The target is a filamentous hemagglutinin from Pseudomonas sp. GL93, and the sequence shown may be only one domain of it. Proteins of this family are large bacterial surface and secreted adhesins.

Target sequence: MFSEEGSENAALYPKLKEQLILENLKNLASQDPRLATAVNGSGTNNPNFSIGQGTSTESDQLGKTWVGDGAKKTGDGLGLISADGTRVYRPPMSKDSPFAPTGVQANFERYNINPTTGQRIKVSNGHLNIKD

The site combined a helical face with nearby loops. Target residues Leu16, Leu20, Ile21 and Leu28 gave it a greasy strip, with target Tyr13 at one end. Around the strip lay charged and polar groups: target Lys17, Glu23, Asn24, Asn27 and Gln31 on the helices, Asp69 and Asp84 in loops, and Arg87 on a strand.

The binder was a minibinder of 64 residues.

Starting binder: LPRTEDERVIVRFIREYPGSTKFLSPEKAATFVALELLEKAPGRFGKFSLAEVERKVRRQMRRM

Folding the sequences together gives this model.
């Protein structure tokens, strides 16, 4: 009957896990203002926006921080995805777009995962303009 | 020293969740991993309280 004593405490586990996820994101955001902007998002229903400018080297350093240790390659092999699947870093690539003033951008993506369906919803796609 | 199967599962989880724990204190990182073990491996760890699983996780973290 040991499960009975654990059931009231276990009802708190989803909220505790949520609190830990949010604390990890807050501390990630504190590492660099461009990462803070990517964590917070655009403030609109369009997740695509600029998080500022940096060099290619800065981008890769920020990208490793964004996805954290244990990151895997994305399915196309061109980016990194965090172990929990919620953050994606795409290294600098050429962009033919009026929204890419330097012509080269990296991407810092964040997803919420619906806990019932497993659906991944992109909630932020921060574009870092690259200028070396 | 050789790890038991439970210990090997714990180490696997520690290695799979650094993106969710990197910016937490070690104590809070252990709590996160313990919660994942209880959720994802209940047949193995569901007989333990959260505090017991946290202690098992912290022990493996110190050995790594």
């Amino acid at each position: 009957m040991f499960s009975e004593e654990g059931s009231e405490n276990a009802a708190l586990y989803p909220k505790l896990k949520e609190q830990l996820i949010l604390e990890n994101l807050k501390n990630l955001a504190s590492q660099d203002p461009r990462l803070a902007t990517a964590v917070n998002g655009s403030g609109t229903n369009n997740p695509n926006f600029s998080i500022g400018q940096g060099t290619s080297t800065e981008s890769d350093q920020l990208g490793k921080t964004w996805v954290g240790d244990g990151a895997k390659k994305t399915g196309d092999g061109l980016g990194l995805i965090s172990a929990d699947g919620t953050r994606v870093y795409r290294p600098p690539m050429s962009k033919d777009s009026p929204f890419a003033p330097t012509g080269v951008q990296a991407n810092f993506e964040r997803y919420n995962i619906n806990p019932t369906t497993g659906q991944r919803i992109k909630v932020s796609n921060g574009h870092l303009n690259i200028k070396d | 020293l050789p790890r038991t199967e439970d210990e090997r599962v714990i180490v696997r989880f520690i290695r799979e969740y650094p993106g969710s724990t990197k910016f937490l204190s070690p104590e809070k990182a252990a709590t996160f991993v313990a919660l994942e073990l209880l959720e994802k491996a209940p047949g193995r760890f569901g007989k333990f309280s959260l505090a017991e699983v946290e202690r098992k996780v912290r022990r493996q973290m110190r050995r790594m």

Its first two helices and the loop between them made most of the contacts. Binder Phe23 and Leu24 sat in that loop, Phe32 and Leu35 followed on helix 2, and Leu50 on helix 3 reached target Tyr13. The structures were all modelled, and each verdict on binding was computed from a modelled interface, not measured. Each mutant below was built on the best design so far and compared with it.

## Mutant 1: Ser20 and Phe23

Two swaps came together: aspartate in place of Ser20, on helix 1, and tyrosine in place of Phe23, in the loop. Ser20 had hydrogen-bonded to target Asp84. Phe23 had lain against target Asn24, Asn27, Leu28, Gln31 and Thr65, while its backbone bonded to Asn24 and Asn27.

When the pair was introduced, predicted binding to the target improved, and both swaps were carried forward. Tyr23 kept the backbone bonds and most of the packing, and its side chain gained a hydrogen bond to the backbone of target Thr65. Asp20 sat against target Asp84, a pairing of like charges that does not explain a gain. Neither swap could be credited separately.

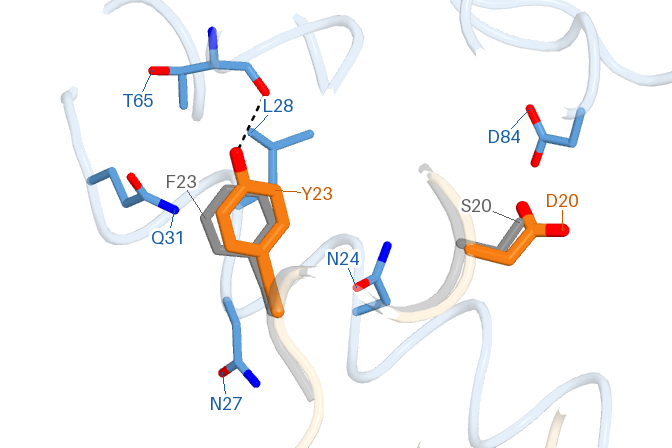
Close-up of tyrosine in place of Phe23 and aspartate in place of Ser20, with the old side chains gray, the new ones orange, and target residues Asn24, Asn27, Leu28, Gln31, Thr65 and Asp84 blue. In every panel, a dashed line is a polar contact in that particular model; the text counts only contacts that most of the models share.

## Mutant 2: Leu24

The swap was glutamine in place of Leu24, in the loop. The leucine had nestled against target Leu20, Glu23 and Asn24.

Introduced into the best design so far, it produced a large predicted loss in binding, and it was dropped. Gln24 hydrogen-bonded to the backbone of target Leu20, but the modelled pose shifted and binder Lys22 lost its contacts with target Gly68 and Asp69, including a salt bridge to Asp69. A polar side chain was probably a poor substitute for a greasy one beside Leu20.

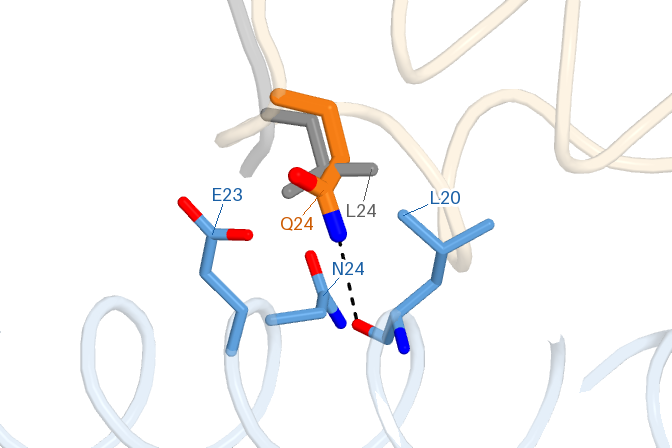
Close-up of glutamine in place of Leu24, with target residues Leu20, Glu23 and Asn24.

## Mutant 3: Asp20

The swap was serine in place of Asp20, which restored the original residue while keeping Tyr23. Asp20 had rested against target Asp84, like charge facing like.

For this mutant, the predicted strength of binding shrank, and Asp20 was kept. Ser20 regained its hydrogen bond to target Asp84, while Lys22 lost its packing against target Gly68. The comparison isolated position 20: with Tyr23 present, aspartate was predicted to be better than serine. The contacts at Asp84 did not say why.

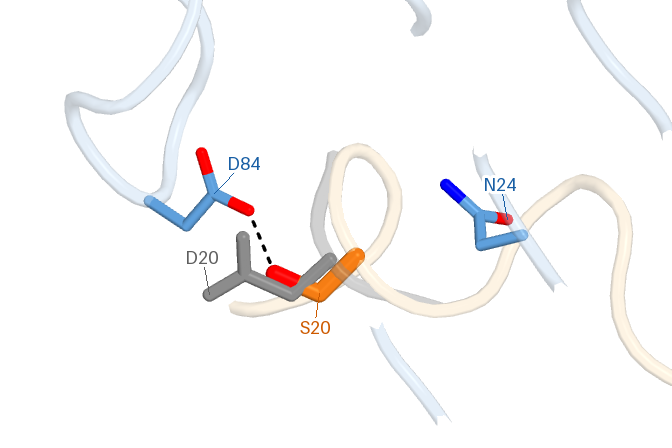
Close-up of serine in place of Asp20, with target residues Asn24 and Asp84.

## Mutant 4: Phe32

The swap was leucine in place of Phe32, on helix 2. The phenylalanine had covered target Lys17, Leu20 and Ile21.

Relative to the best design so far, target engagement was predicted to be reduced, and Phe32 stayed. Leu32 still met the same three target residues, and Lys22 gained a backbone hydrogen bond to target Asn24, but binder Leu24 lost its contact with target Leu20. The smaller, non-aromatic side chain may have filled the site less well.

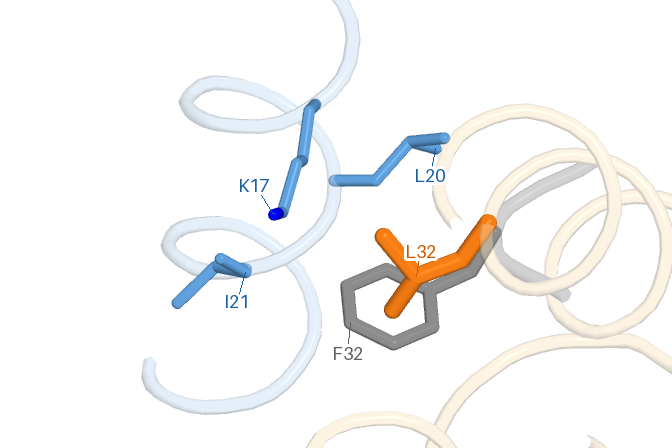
Close-up of leucine in place of Phe32, with target residues Lys17, Leu20 and Ile21.

## Mutant 5: Leu24 again

The swap was tryptophan in place of Leu24, whose neighbors were still target Leu20, Glu23 and Asn24.

When it was introduced, predicted binding declined sharply, and Leu24 was retained. Trp24 touched target Leu20 and Asn24 but not Glu23. Nearby, Tyr23 lost both its packing and its backbone hydrogen bond to target Asn24, and Lys22 moved off target Gly68. The likely problem was bulk, since tryptophan is greasy but much larger than leucine.

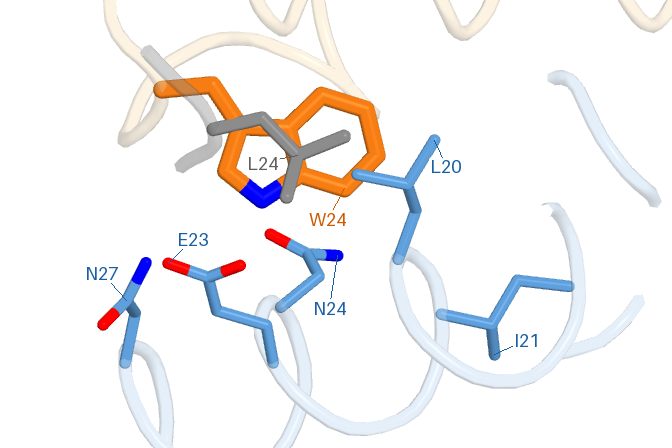
Close-up of tryptophan in place of Leu24, with target residues Leu20, Ile21, Glu23, Asn24 and Asn27.

## Mutant 6: Lys22 and Glu39

Two swaps came together: histidine in place of Lys22, in the loop, and arginine in place of Glu39, on helix 2. Lys22 had touched target Gly68 and formed a salt bridge with target Asp69. Glu39 had formed one with target Lys17.

Introduced together, they produced a large predicted loss in binding, and neither was kept. The model could not place this mutant reliably on the target, so there were no new contacts to interpret and no way to divide the blame.

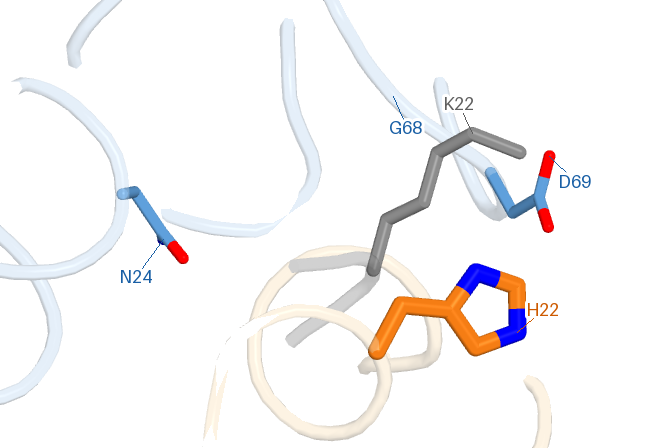
Close-up of histidine in place of Lys22, with target residues Asn24, Gly68 and Asp69.

## Mutant 7: Glu36 and Leu38

Again two swaps were paired, both on helix 2: tyrosine in place of Glu36 and methionine in place of Leu38. Glu36 had made a salt bridge with target Lys17, and Leu38 had rested on target Tyr13.

For this double mutant, the predicted strength of binding shrank greatly, and both original residues stayed. No dependable placement emerged. Losing a negative charge opposite Lys17 may have hurt, but the swaps were not separated.

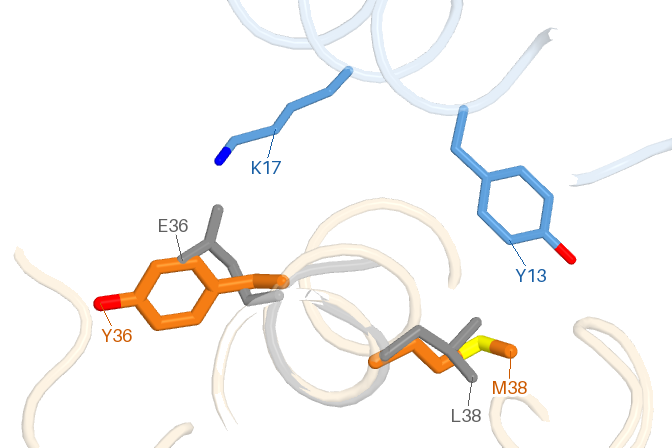
Close-up of tyrosine in place of Glu36 and methionine in place of Leu38, laid onto the earlier design's pose, with target residues Tyr13 and Lys17.

## Mutant 8: Glu39

The swap was arginine in place of Glu39, this time alone. Glu39 still had its salt bridge with target Lys17.

Relative to the best design so far, target engagement was predicted to be improved, and Arg39 was carried forward. Locally this looked odd, because Arg39 put a positive charge near the positive Lys17. Lys22 also lost its contacts with target Gly68 and Asp69. Elsewhere, however, binder Glu16 gained a salt bridge with target Lys72, and binder Tyr17 settled against target Ala83 and Asp84; these gains may have outweighed the losses. The result also recast mutant 6: with Arg39 favorable alone, histidine at position 22 was the likely source of that failure.

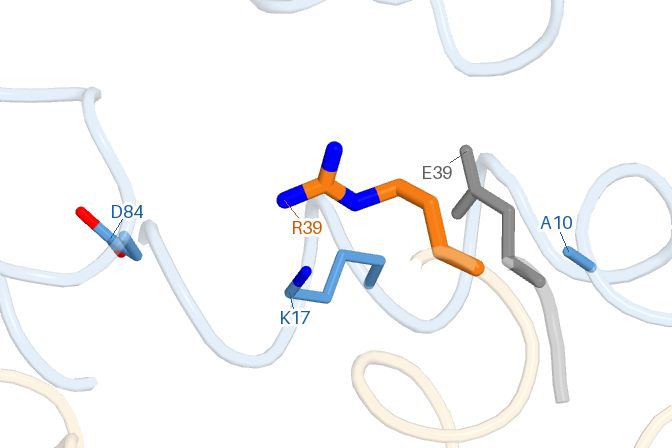
Close-up of arginine in place of Glu39, with target residues Ala10, Lys17 and Asp84.

## Mutant 9: Pro18

The swap was alanine in place of Pro18, on helix 1. The proline had lain against target Asp69 and Gly70.

When it was introduced, predicted binding improved, and Ala18 joined the design. Alanine itself made only a marginal contact with Asp69. Asp20 gained packing against target Ala83, and Tyr23 gained packing on target Asn24 and a backbone hydrogen bond to Asn27. In exchange, Gly19 lost a backbone bond to Asn24, and Tyr23 lost a hydrogen bond to Gln31. The smaller residue may have let its neighbors settle better.

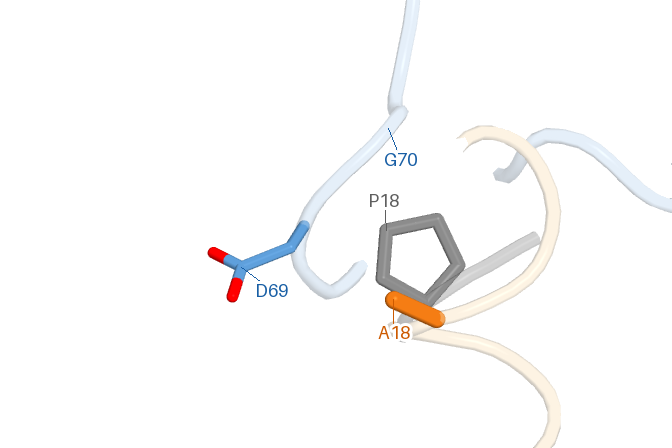
Close-up of alanine in place of Pro18, with target residues Asp69 and Gly70.

## Mutant 10: Phe48

The swap was isoleucine in place of Phe48, in a loop. The phenylalanine had no steady contact with the target.

Introduced into the best design so far, it produced no net change in predicted binding, and Phe48 was kept. Ile48 did not touch the target either, which fits the result.

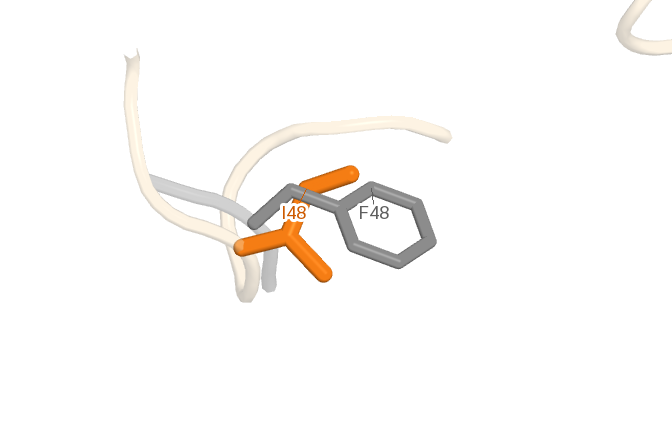
Close-up of isoleucine in place of Phe48, with no target residue close enough to be drawn.

## Mutant 11: Asp20 again

The swap was phenylalanine in place of Asp20. By this stage Asp20 was busy: its backbone bonded to target Asn24, and its side chain bonded to the backbone of target Asp84 and made a salt bridge with target Arg87. It also lay against target Ala83 and Asp84, despite the like charge of the latter.

For this mutant, the predicted strength of binding shrank greatly, and Asp20 remained. The model gave no trustworthy placement. Phenylalanine is uncharged and could not have replaced the salt bridge to Arg87, a likely part of the loss.

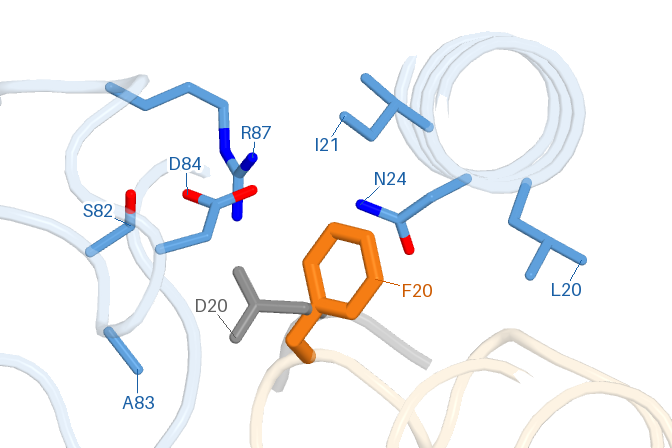
Close-up of phenylalanine in place of Asp20, with target residues Leu20, Ile21, Asn24, Ser82, Ala83, Asp84 and Arg87.

## Mutant 12: Phe32 again

The swap was alanine in place of Phe32, which now lay against target Lys17, Leu20 and Asp84.

Relative to the best design so far, target engagement was predicted to be reduced, and Phe32 stayed. Ala32 just grazed target Leu20 and made no other contact. The side chain was probably too small to fill the space.

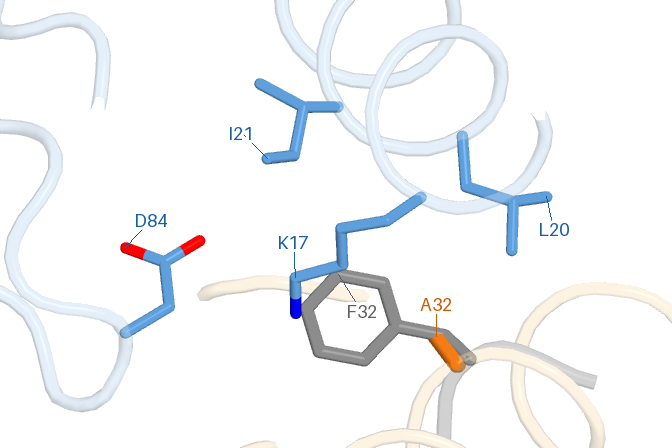
Close-up of alanine in place of Phe32, with target residues Lys17, Leu20, Ile21 and Asp84.

## Mutant 13: Phe32 once more

The swap was arginine in place of Phe32, with the same target neighbors, Lys17, Leu20 and Asp84.

When it was introduced, predicted binding declined sharply, and the swap was dropped. No reliable pose was found. Arginine is large enough to reach the site, but a positive charge beside Leu20 and Lys17 was probably unwelcome, even with Asp84 nearby.

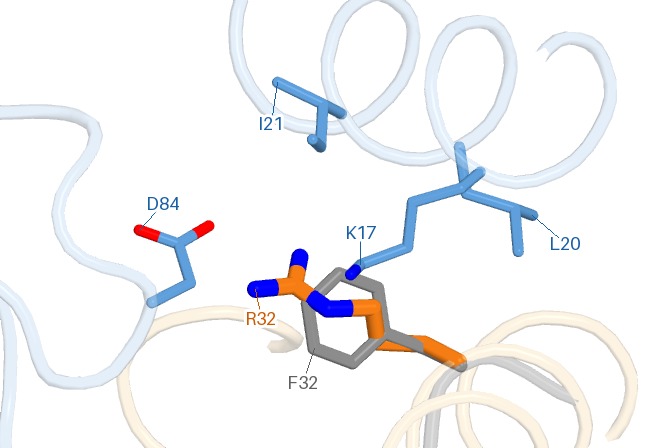
Close-up of arginine in place of Phe32, laid onto the earlier design's pose, with target residues Lys17, Leu20, Ile21 and Asp84.

## Mutant 14: Lys28

The swap was asparagine in place of Lys28, on helix 2. The lysine had lain along target Leu20 and Glu23 and formed a salt bridge with Glu23.

Introduced into the best design so far, it produced no net change in predicted binding, and Lys28 was kept. Asn28 still touched Leu20 and hydrogen-bonded to Glu23. That polar contact may have made up for the lost charge pairing.

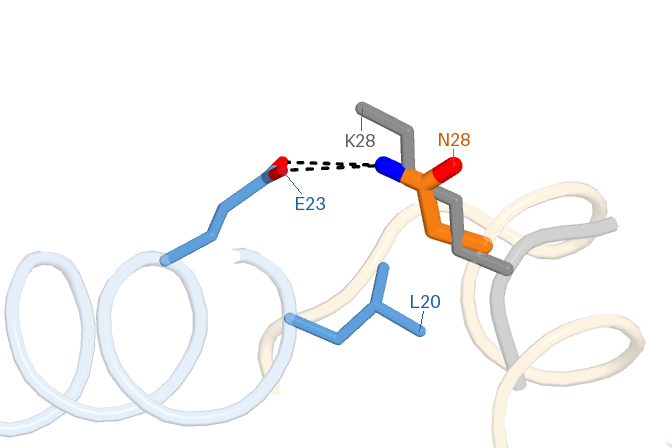
Close-up of asparagine in place of Lys28, with target residues Leu20 and Glu23.

## Mutant 15: Glu16 and Asp20

Two swaps on helix 1 came together: aspartate in place of Glu16 and phenylalanine in place of Asp20. Glu16 had formed a salt bridge with target Lys72. Asp20 had its bonds to target Asn24, Asp84 and Arg87.

For this double mutant, the predicted strength of binding shrank greatly, and neither swap was kept. Once more the model settled on no firm pose. Phe20 had done similar damage alone, so it could account for the loss; the effect of Asp16 stayed unknown.

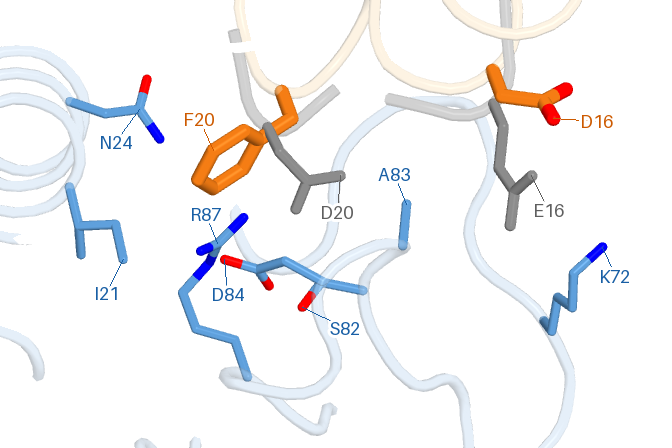
Close-up of phenylalanine in place of Asp20 and aspartate in place of Glu16, with target residues Ile21, Asn24, Lys72, Ser82, Ala83, Asp84 and Arg87.

## Mutant 16: Tyr17 and Leu50

The paired swaps were phenylalanine in place of Tyr17, on helix 1, and phenylalanine in place of Leu50, on helix 3. Tyr17 had rested against target Ala83 and Asp84, and Leu50 against target Tyr13.

Relative to the best design so far, target engagement was predicted to be comparable, and the original residues stayed. Phe17 kept both contacts, while Phe50 moved from target Tyr13 to Leu16. Both positions stayed aromatic or greasy, which may explain the tie, though opposite effects could have canceled.

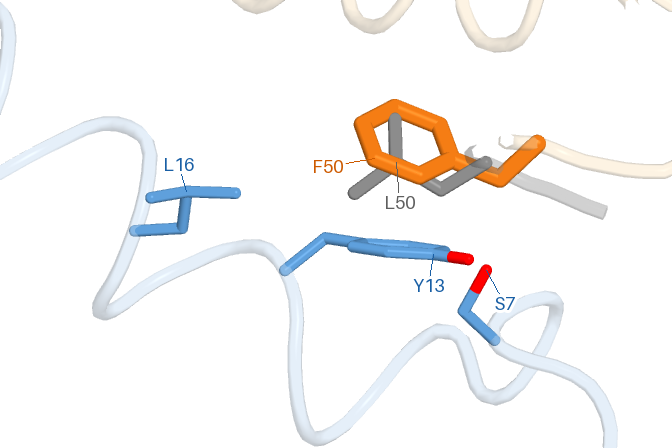
Close-up of phenylalanine in place of Leu50, with target residues Ser7, Tyr13 and Leu16.

## Mutant 17: Leu38

The swap was isoleucine in place of Leu38, on helix 2. At this stage the leucine only skimmed target Asn9.

When it was introduced, predicted binding held steady, and Leu38 was kept. Ile38 touched Asn9 more fully. The two side chains are alike in size and greasiness, so a small effect was unsurprising.

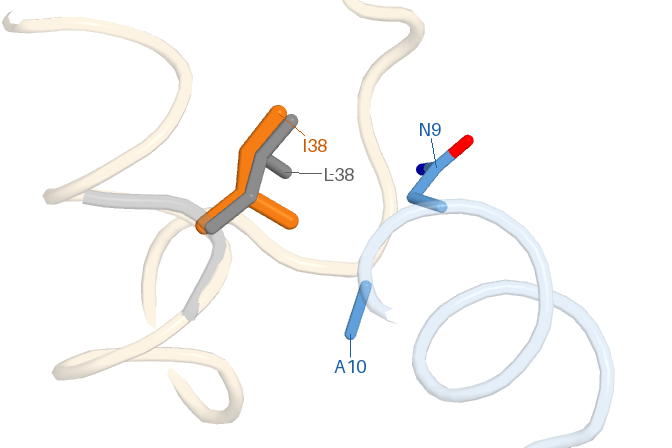
Close-up of isoleucine in place of Leu38, with target residues Asn9 and Ala10.

## Mutant 18: Thr31

The swap was valine in place of Thr31, on helix 2. The threonine had lain against target Leu16 and Leu20.

Introduced into the best design so far, it produced no net change in predicted binding, and Thr31 stayed. Val31 kept both contacts and added target Phe2. Valine is close to threonine in size, and the extra greasy contact brought no predicted gain.

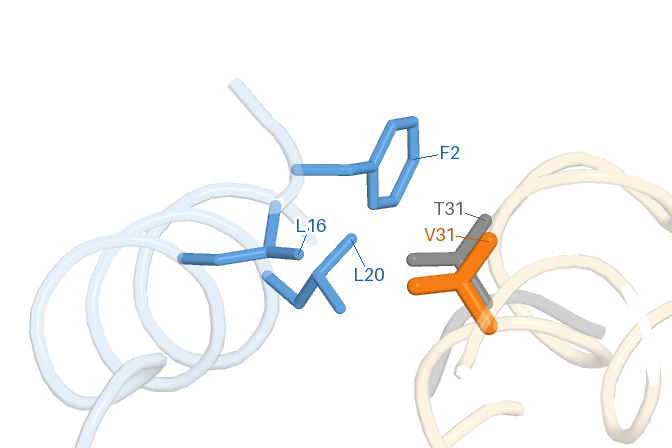
Close-up of valine in place of Thr31, with target residues Phe2, Leu16 and Leu20.

## Mutant 19: Tyr23

The swap was arginine in place of Tyr23, in the loop. The tyrosine had lain against target Asn24, Asn27, Leu28 and Gln31, with backbone bonds to Asn24 and Asn27.

For this mutant, the predicted strength of binding shrank, and Tyr23 was retained. Arg23 kept only Asn27 and Gln31, with a backbone bond to Asn27, and Asp20 lost its backbone bond to target Asn24. A charged, non-aromatic side chain probably suited the patch around Leu28 less well.

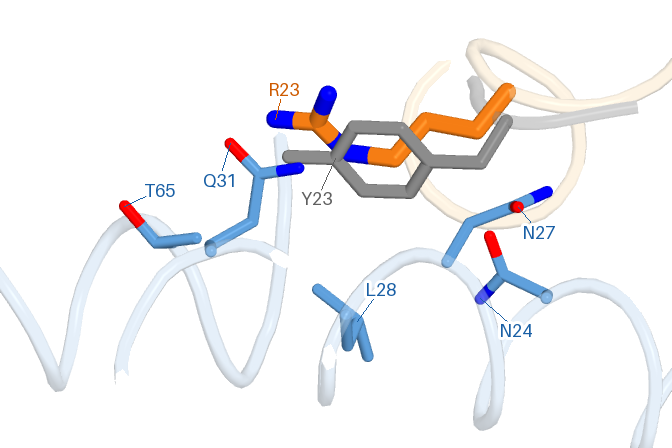
Close-up of arginine in place of Tyr23, with target residues Asn24, Asn27, Leu28, Gln31 and Thr65.

## The best design overall

The best design was the one reached with mutant 9. It carried four swaps: alanine in place of Pro18, aspartate in place of Ser20, tyrosine in place of Phe23 and arginine in place of Glu39. Its binding was predicted to be far better than the starting design's, and its modelled interface was confident.

Final binder: LPRTEDERVIVRFIREYAGDTKYLSPEKAATFVALELLRKAPGRFGKFSLAEVERKVRRQMRRM

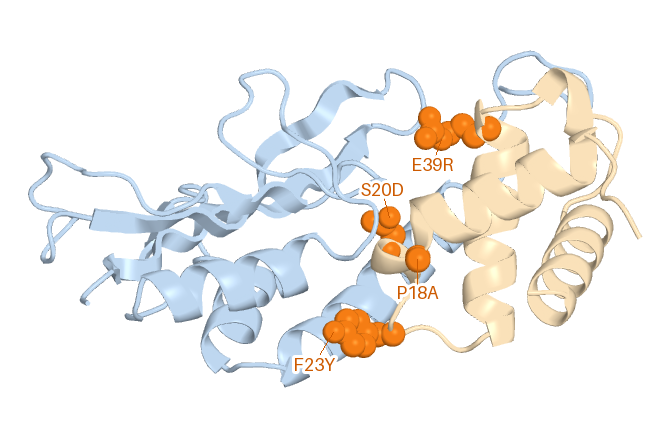
The whole final complex, with the target pale blue, the binder pale orange, and the side chains that differ from the start shown as orange spheres.

## What this target wants from a binder

The predictions favor a greasy core flanked by well-placed charges. At binder position 24, facing target Leu20, they favor leucine; polar glutamine and bulky tryptophan both fared far worse. At position 32, they favor phenylalanine: leucine and alanine were worse, and arginine far worse. Leu35, never varied, lay against target Tyr13, Leu16 and Lys17 in the final model.

At position 20, the predictions favor aspartate, which reached target Arg87 in the final model; serine was worse and phenylalanine far worse. At position 23, they favor an aromatic residue over arginine, but tyrosine's edge over phenylalanine was never tested separately. Alanine was favored over proline at 18, and arginine over glutamate at 39, although the direct contacts explained neither gain well.

Some positions tolerated change. Asparagine matched lysine at 28, valine matched threonine at 31, and isoleucine matched leucine at 38. Phenylalanine at 17 and 50 was tolerated as a pair. Position 48 lay away from the target.

The things to avoid are polar or oversized side chains at 24, small or charged ones at 32, and the loss of aspartate at 20. Histidine at 22 also looks unwise. Replacing Glu36, which paired with target Lys17, calls for caution, since it was tested only alongside a change at 38.